# Nanobody design review: a Paludibaculum sigma-70 region 4 domain protein

The target was the RNA polymerase sigma factor 70 region 4 type 2 domain-containing protein from Paludibaculum.

Target sequence: MIQKQVTTESLNEVYTLALLLTGSRRRADAAVTESLRQITDSGVQCASLHEALLQRTVSAALDGPQHGGEELGLPPEMQRVLALPARLRHCFVLRFLQSMPLEQCARLLRIRPEQVTEYAAAAVRMLADVMVSERAA

Starting nanobody, numbered sequentially along the chain: DVQLQASGGGSVQAGGSLRLSCVASQNISDNGVYGWYRQVPGSQRERVALIMNDFTEYAGSVEGRFTISRDNAKNSIYLQMNNLKPEDSAVYYCRAYLRRSYWGQGTQVTVSS

Structure prediction before any mutation:
């Protein structure tokens, strides 16, 4: 069944991903808006509008200046992800939160697959440091 | 296992400079993630600088004054610290984020007013 409209659930999920990638409400809004326009203008029917929206939004979010550490009022675990350095954050979000295949991450991020793996692992280590420090306090 | 040996700490007057060195027992990789952290007694370790290939990031308090670099031929990671302030006094640790996370032993930096 070909879906002709993006559901609210899909939009919310893709918007959250855009926030985690861009670290900016403005840039996340722009990425999703542009992706919706591209899907609408192309007239392409897809087996999954969610996947089409997701891939276009990820590409738009990764394009341009990258930021991190902005306070967005998200749950604490999400705010910790936003505090990661941008390159590590992108690898972590795409690999572990989105479960995107390694080769696809490498293509989208324009880095080697080995770098994706090492950067995602470093992100995990940094998040673990914060959790340990918060427990000790 | 990777051993990290940090050195270059010492005492310096405010406005001075120091260069910290961290020598790794195994080859430094362009794919690796390396960093410098610092800790004041009674506080948690804070990230000061990070290097990933040619990409670097700094804590806001040191941006423009500190420079992290890597020399793969010498298996070394450096932190050049310029215009030092008393607030920079801490024990500095290097770290490698490889398959495991490895820490160097600390080197003390003391900046006098």
């Amino acid at each position: 069944m070909i879906q002709k409209q993006v559901t609210t659930e899909s939009l919310n999920e893709v918007y959250t991903l855009a926030l985690l990638l861009t670290g900016s409400r403005r840039r996340a809004d722009a990425a999703v808006t542009e992706s919706l326009r591209q899907i609408t203008d192309s007239g392409v029917q897809c087996a999954s509008l969610h996947e089409a929206l997701l891939q276009r939004t990820v590409s738009a979010a990764l394009d341009g200046p990258q930021h991190g550490g902005e306070e967005l009022g998200l749950p604490p675990e999400m705010q910790r992800v936003l505090a990661l350095p941008a390159r590590l954050r992108h690898c972590f979000v795409l690999r572990f939160l989105q479960s995107m295949p390694l080769e696809q991450c490498a293509r989208l991020l324009r880095i080697r697959p080995e770098q994706v793996t090492e950067y995602a692992a470093a992100a995990v280590r940094m998040l673990a440091d914060v959790m340990v420090s918060e427990r000790a306090a | 296992d990777v051993q990290l040996q940090a050195s270059g700490g010492g005492s310096v007057q405010a406005g001075g400079s120091l260069r910290l060195s961290c020598v790794a027992s195994q080859n430094i990789s362009d794919n690796g993630v390396y960093g410098w952290y610092r800790q004041v007694p009674g506080s948690q370790r804070e990230r000061v600088a990070l290097i990933m290939n040619d990409f670097t990031e700094y804590a806001g308090s040191v941006e423009g004054r500190f420079t992290i670099s890597r020399d793969n031929a010498k298996n070394s990671i450096y932190l050049q610290m310029n215009n030092l302030k008393p607030e920079d006094s801490a024990v500095y640790y290097c770290r490698a984020y490889l398959r495991r996370s490895y820490w160097g032993q600390g080197t003390q930096v003391t900046v006098s007013s």

All structures and binding outcomes described here were computed, not measured.

## Trial 1: F55E

Variant F55E showed a predicted gain in affinity. The starting design had no reliable placement on the target, whereas the variant docked with E55, in CDR2, forming a salt bridge to target R87. That charge pairing probably helped anchor the loop. The variant became the running best.

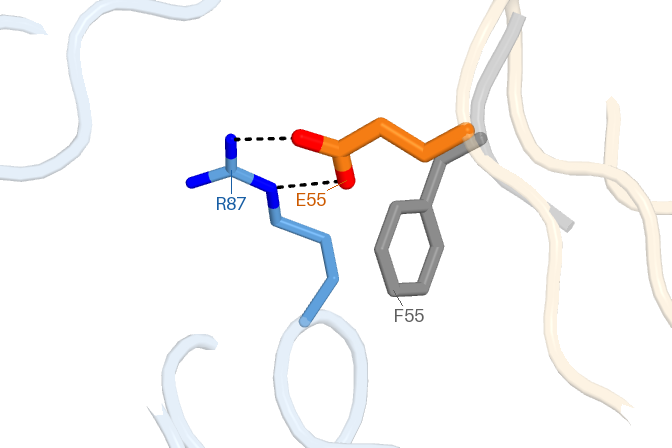
F55E beside target R87, with the old side chain in gray, the new one in orange and the target residue in blue. Only one of the repeated predictions is pictured each time, with dashes for its possible hydrogen bonds; the text counts only contacts that most of the models share.

## Trial 2: V33F

Set against V33F, the running best was predicted to be by far the better binder. V33, in CDR1, had rested against target Y119 and A122, and with phenylalanine there the nanobody found no dependable pose. The ring was probably too large for the space that valine filled.

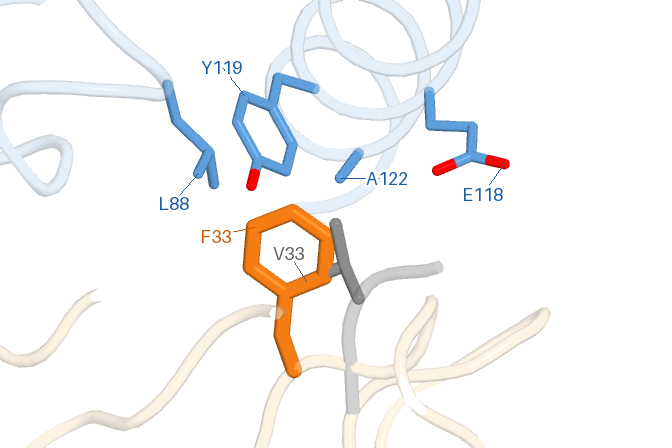
V33F with target L88, E118, Y119 and A122.

## Trial 3: N31R

With N31R installed, the nanobody was modelled as an inferior binder. N31, in CDR1, had lain against target E114 and Q115. Arginine might have been expected to pair with the glutamate, but the binding mode became uncertain, possibly because of its length or repulsion from nearby target R112.

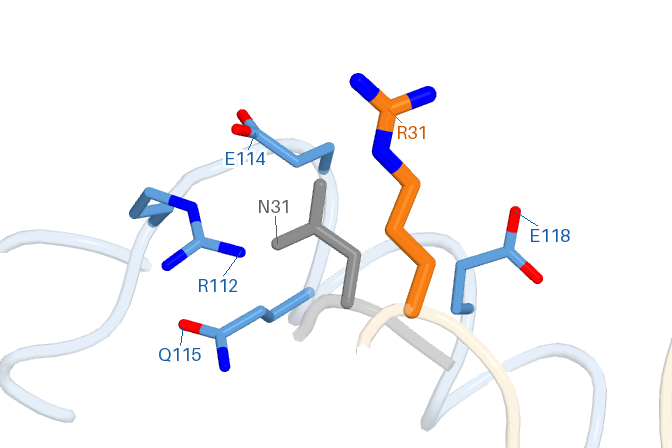
N31R with target R112, E114, Q115 and E118.

## Trial 4: Y97W

For Y97W, binding was expected to decrease relative to the running best. Tryptophan at this CDR3 position met the same target residues as tyrosine: A122, R125 and M126. The larger ring gained no new partner, though the contacts alone did not explain the loss.

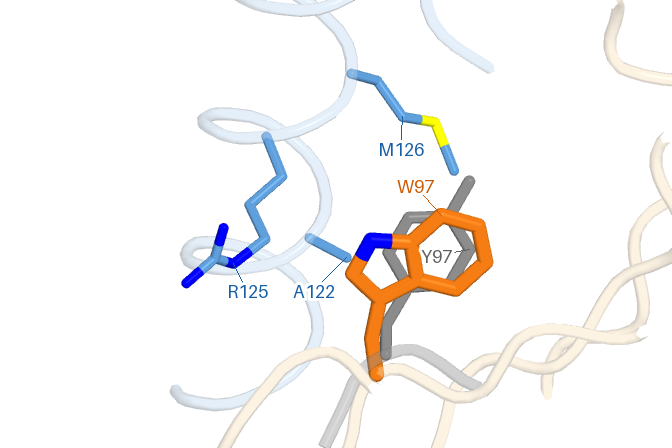
Y97W with target A122, R125 and M126.

## Trial 5: N31Q+R100L

Variant N31Q+R100L gave a computed loss in affinity. Q31 kept the asparagine's contacts with target E114 and Q115, and L100, in CDR3, only grazed target R125, as the arginine had. These contacts offered no explanation, and neither mutation could be singled out.

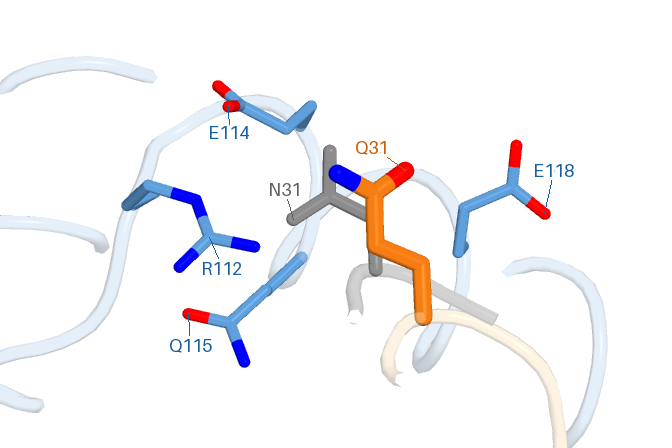
N31Q with target R112, E114, Q115 and E118.

## Trial 6: Y97Q

Compared with Y97Q, the running best remained much the stronger predicted binder. Tyrosine had covered target A122, R125 and M126, while the glutamine variant could not be placed with confidence. Alanine, methionine and the aliphatic stem of arginine make a largely nonpolar surface, which probably suited a polar amide poorly.

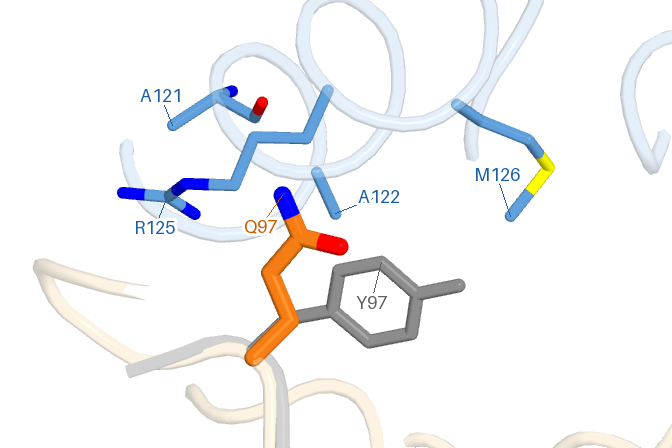
Y97Q laid onto the earlier design's pose, with target A121, A122, R125 and M126.

## Trial 7: R100G

With R100G in place, the nanobody was predicted to be a superior binder. R100 had only brushed target R125, and glycine made no lasting contact. A backbone hydrogen bond from binder R99 to R125 also disappeared, so added contacts could not account for the gain. Less charge repulsion or a more flexible CDR3 may have contributed. R100G was carried forward alongside F55E.

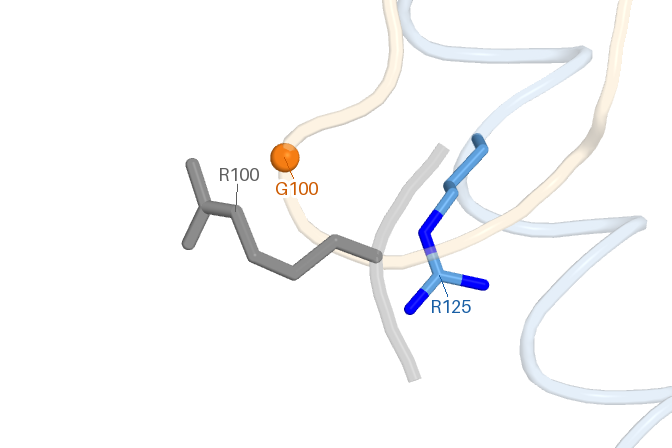
R100G with target R125.

## Trial 8: L98S

Once L98S was introduced, binding was expected to increase. In CDR3, the backbone hydrogen bond from L98 to target R125 gave way to a marginal contact from serine. Elsewhere, binder N31 gained packing against target E118, and binder Y97 against R125, suggesting that the smaller residue let the loops settle differently. L98S joined the running best.

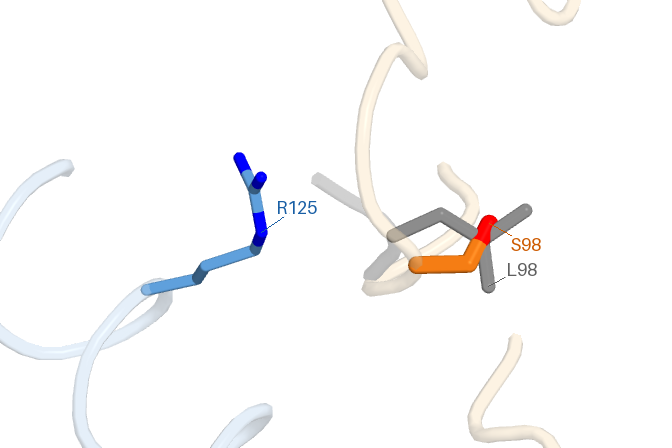
L98S with target R125.

## Trial 9: E55F

The reversion E55F produced a large loss in predicted affinity. Phenylalanine still lay against target R87 but could not replace the salt bridge, and binder N31 lost its contact with target E118. Together with the first trial, this pointed to the value of a negative charge near R87.

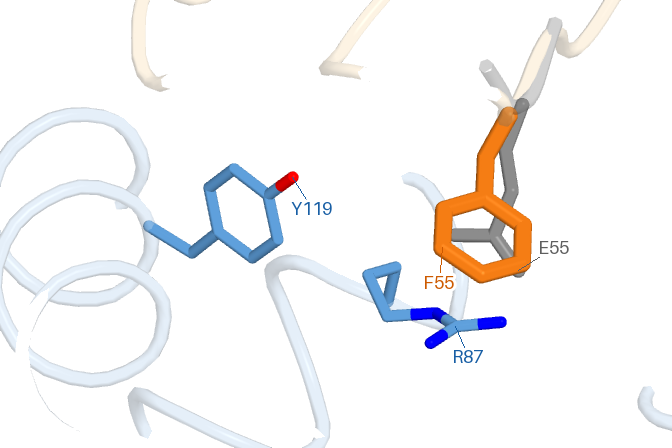
E55F with target R87 and Y119.

## Trial 10: N31T+E55F

Against N31T+E55F, the running best was computed to be the better binder. F55 again traded the salt bridge with target R87 for simple packing. T31 touched target E114, Q115 and E118 but lacked the asparagine's hydrogen bond to target R112. The loss was smaller than with E55F alone, so threonine may have compensated in part, but it was never tried with E55 present.

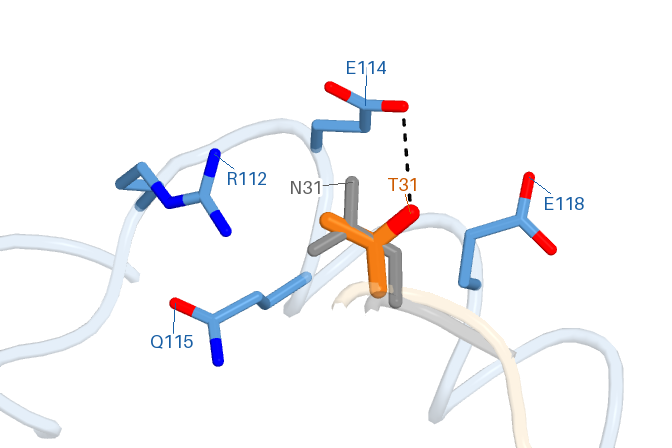
N31T with target R112, E114, Q115 and E118.

## Trial 11: M52F

Carrying M52F, the nanobody was a poorer binder in the prediction. M52, in CDR2, had nestled among target R87, L88 and Y119, and phenylalanine kept the last two while exchanging R87 for P85. Binder N31 came away from target E118, and binder framework residue R47 from target P85 and M126. The rigid ring seemed to disturb a fit that flexible methionine allowed.

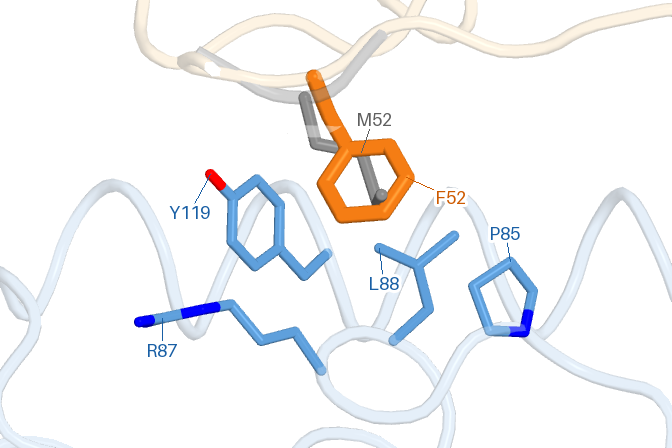
M52F with target P85, R87, L88 and Y119.

## Trial 12: V33Q

With V33Q, binding was expected to fall far below that of the running best. Valine had sat against target L88, Y119 and A122, and glutamine left no trustworthy pose. Since an aromatic and a polar replacement both fared badly, the site appeared to prefer a compact hydrophobic side chain.

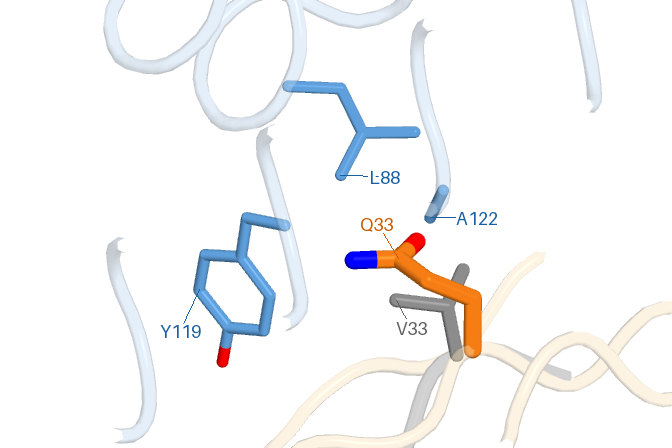
V33Q laid onto the earlier design's pose, with target L88, Y119 and A122.

## Trial 13: E57I+Y97A

Variant E57I+Y97A showed a large modelled loss in affinity. I57, in CDR2, kept the glutamate's contact with target P85, but A97 scarcely reached target A122 and M126 and no longer met R125. The pose shifted: binder N31 lost target R112 and E118, binder V33 moved from target Y119 to M126, and binder R47 gained packing and a hydrogen bond at target A83. Lost bulk at position 97 was a plausible cause, although the mutations were not separated.

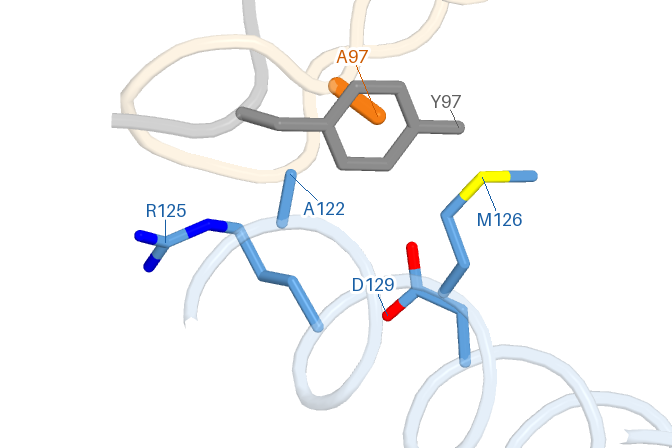
Y97A with target A122, R125, M126 and D129.

## Trial 14: N53Q+Y97L

N53Q+Y97L was predicted to outperform the running best. In CDR2, N53 had only skimmed target Q115 and Y119, whereas the longer Q53 hydrogen-bonded to target R112 and Q115 and made a backbone hydrogen bond to Y119. L97 preserved the packing against target A122, R125 and M126 and added a backbone hydrogen bond to R125.

Further along CDR3, S98 gained a hydrogen bond to target E118, G100 gained a backbone hydrogen bond to R125, and S101 settled against that arginine. The richer polar network probably helped, but neither mutation could be credited alone. Both were carried forward.

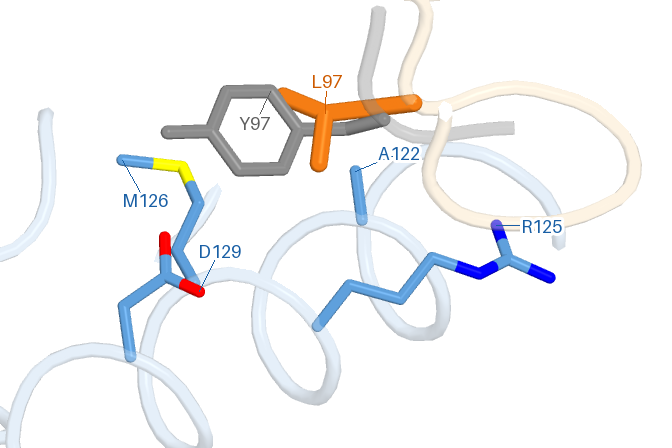
Y97L with target A122, R125, M126 and D129.

## Trial 15: L50N

With L50N installed, the nanobody was modelled as a far inferior binder. L50, in CDR2, had spanned target P85 and M126, and asparagine reached only M126. Binder R47 lost its packing against both, and binder L97 against target R125, although binder N31 picked up target Q115. Leucine appeared to support a nonpolar cluster that an amide could not maintain.

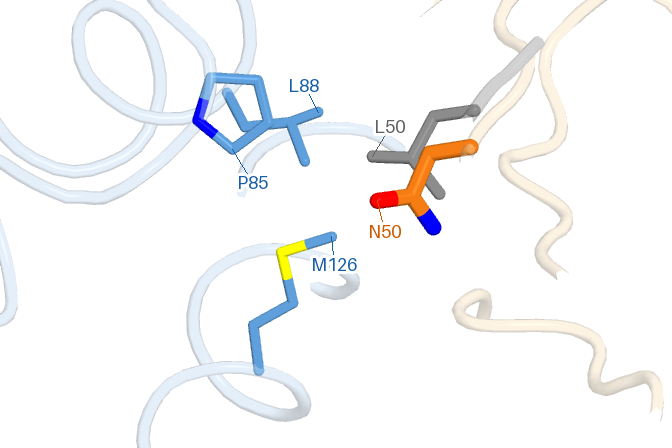
L50N with target P85, L88 and M126.

## Trial 16: R99H

For R99H, binding was expected to stay about level with the running best. Arginine and histidine both made only glancing contact with target E118 and R125, suggesting that this CDR3 side chain contributed little. The mutation was not kept.

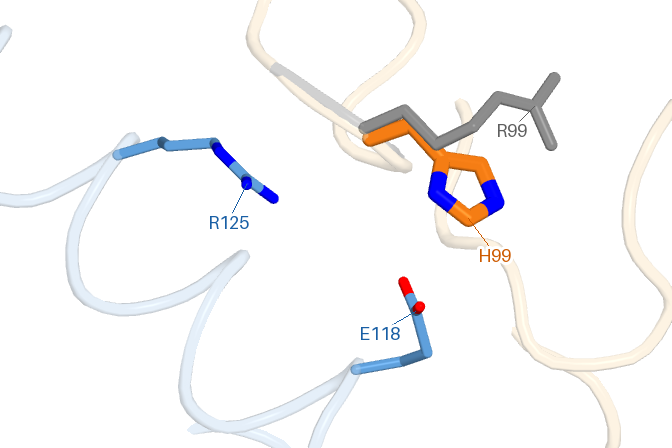
R99H with target E118 and R125.

## The final design: N53Q+F55E+Y97L+L98S+R100G

The best design overall came from trial 14. It was predicted to bind far better than the start, with moderate confidence in its modelled interface.

Final sequence: DVQLQASGGGSVQAGGSLRLSCVASQNISDNGVYGWYRQVPGSQRERVALIMQDETEYAGSVEGRFTISRDNAKNSIYLQMNNLKPEDSAVYYCRALSRGSYWGQGTQVTVSS

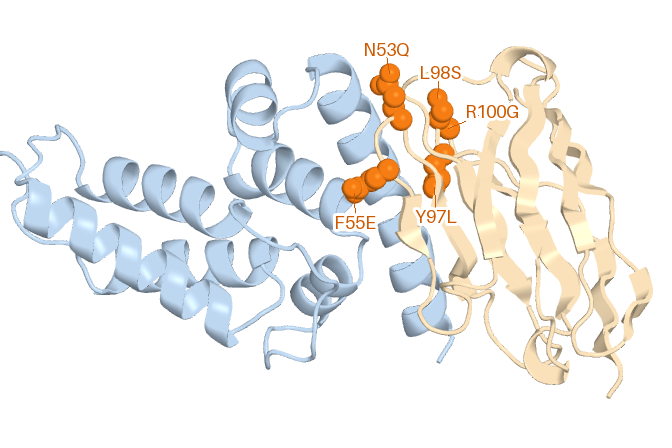
The final complex, with the target in pale blue, the binder in pale orange and the side chains that differ from the start as orange spheres.

## What this target wanted from a binder

The predictions favored aliphatic side chains over the target surface formed by P85, L88, Y119, A122 and M126. On the binder, these were compact V33, L50, flexible M52 and L97, where tyrosine had also served.

Around that core, they favored complementary charges and hydrogen bonds. Acidic CDR2 residues suited target R87: glutamate twice beat phenylalanine at position 55, although binder D54 held the salt bridge in the final model. Binder R95 paired with target D129, and binder R47 bonded to the backbone of target A83. The amides of binder N31 and Q53 engaged target R112, with Q53 also reaching Q115. Small residues suited binder positions 98 and 100, where S98 bonded to target E118 and the loop backbone to target R125.

The predictions argued against larger rings at binder positions 33, 52 and 97, polar amides at 33, 50 and 97, and arginine at 31. Alanine at 97 was also suspect, though it was tried only in a pair.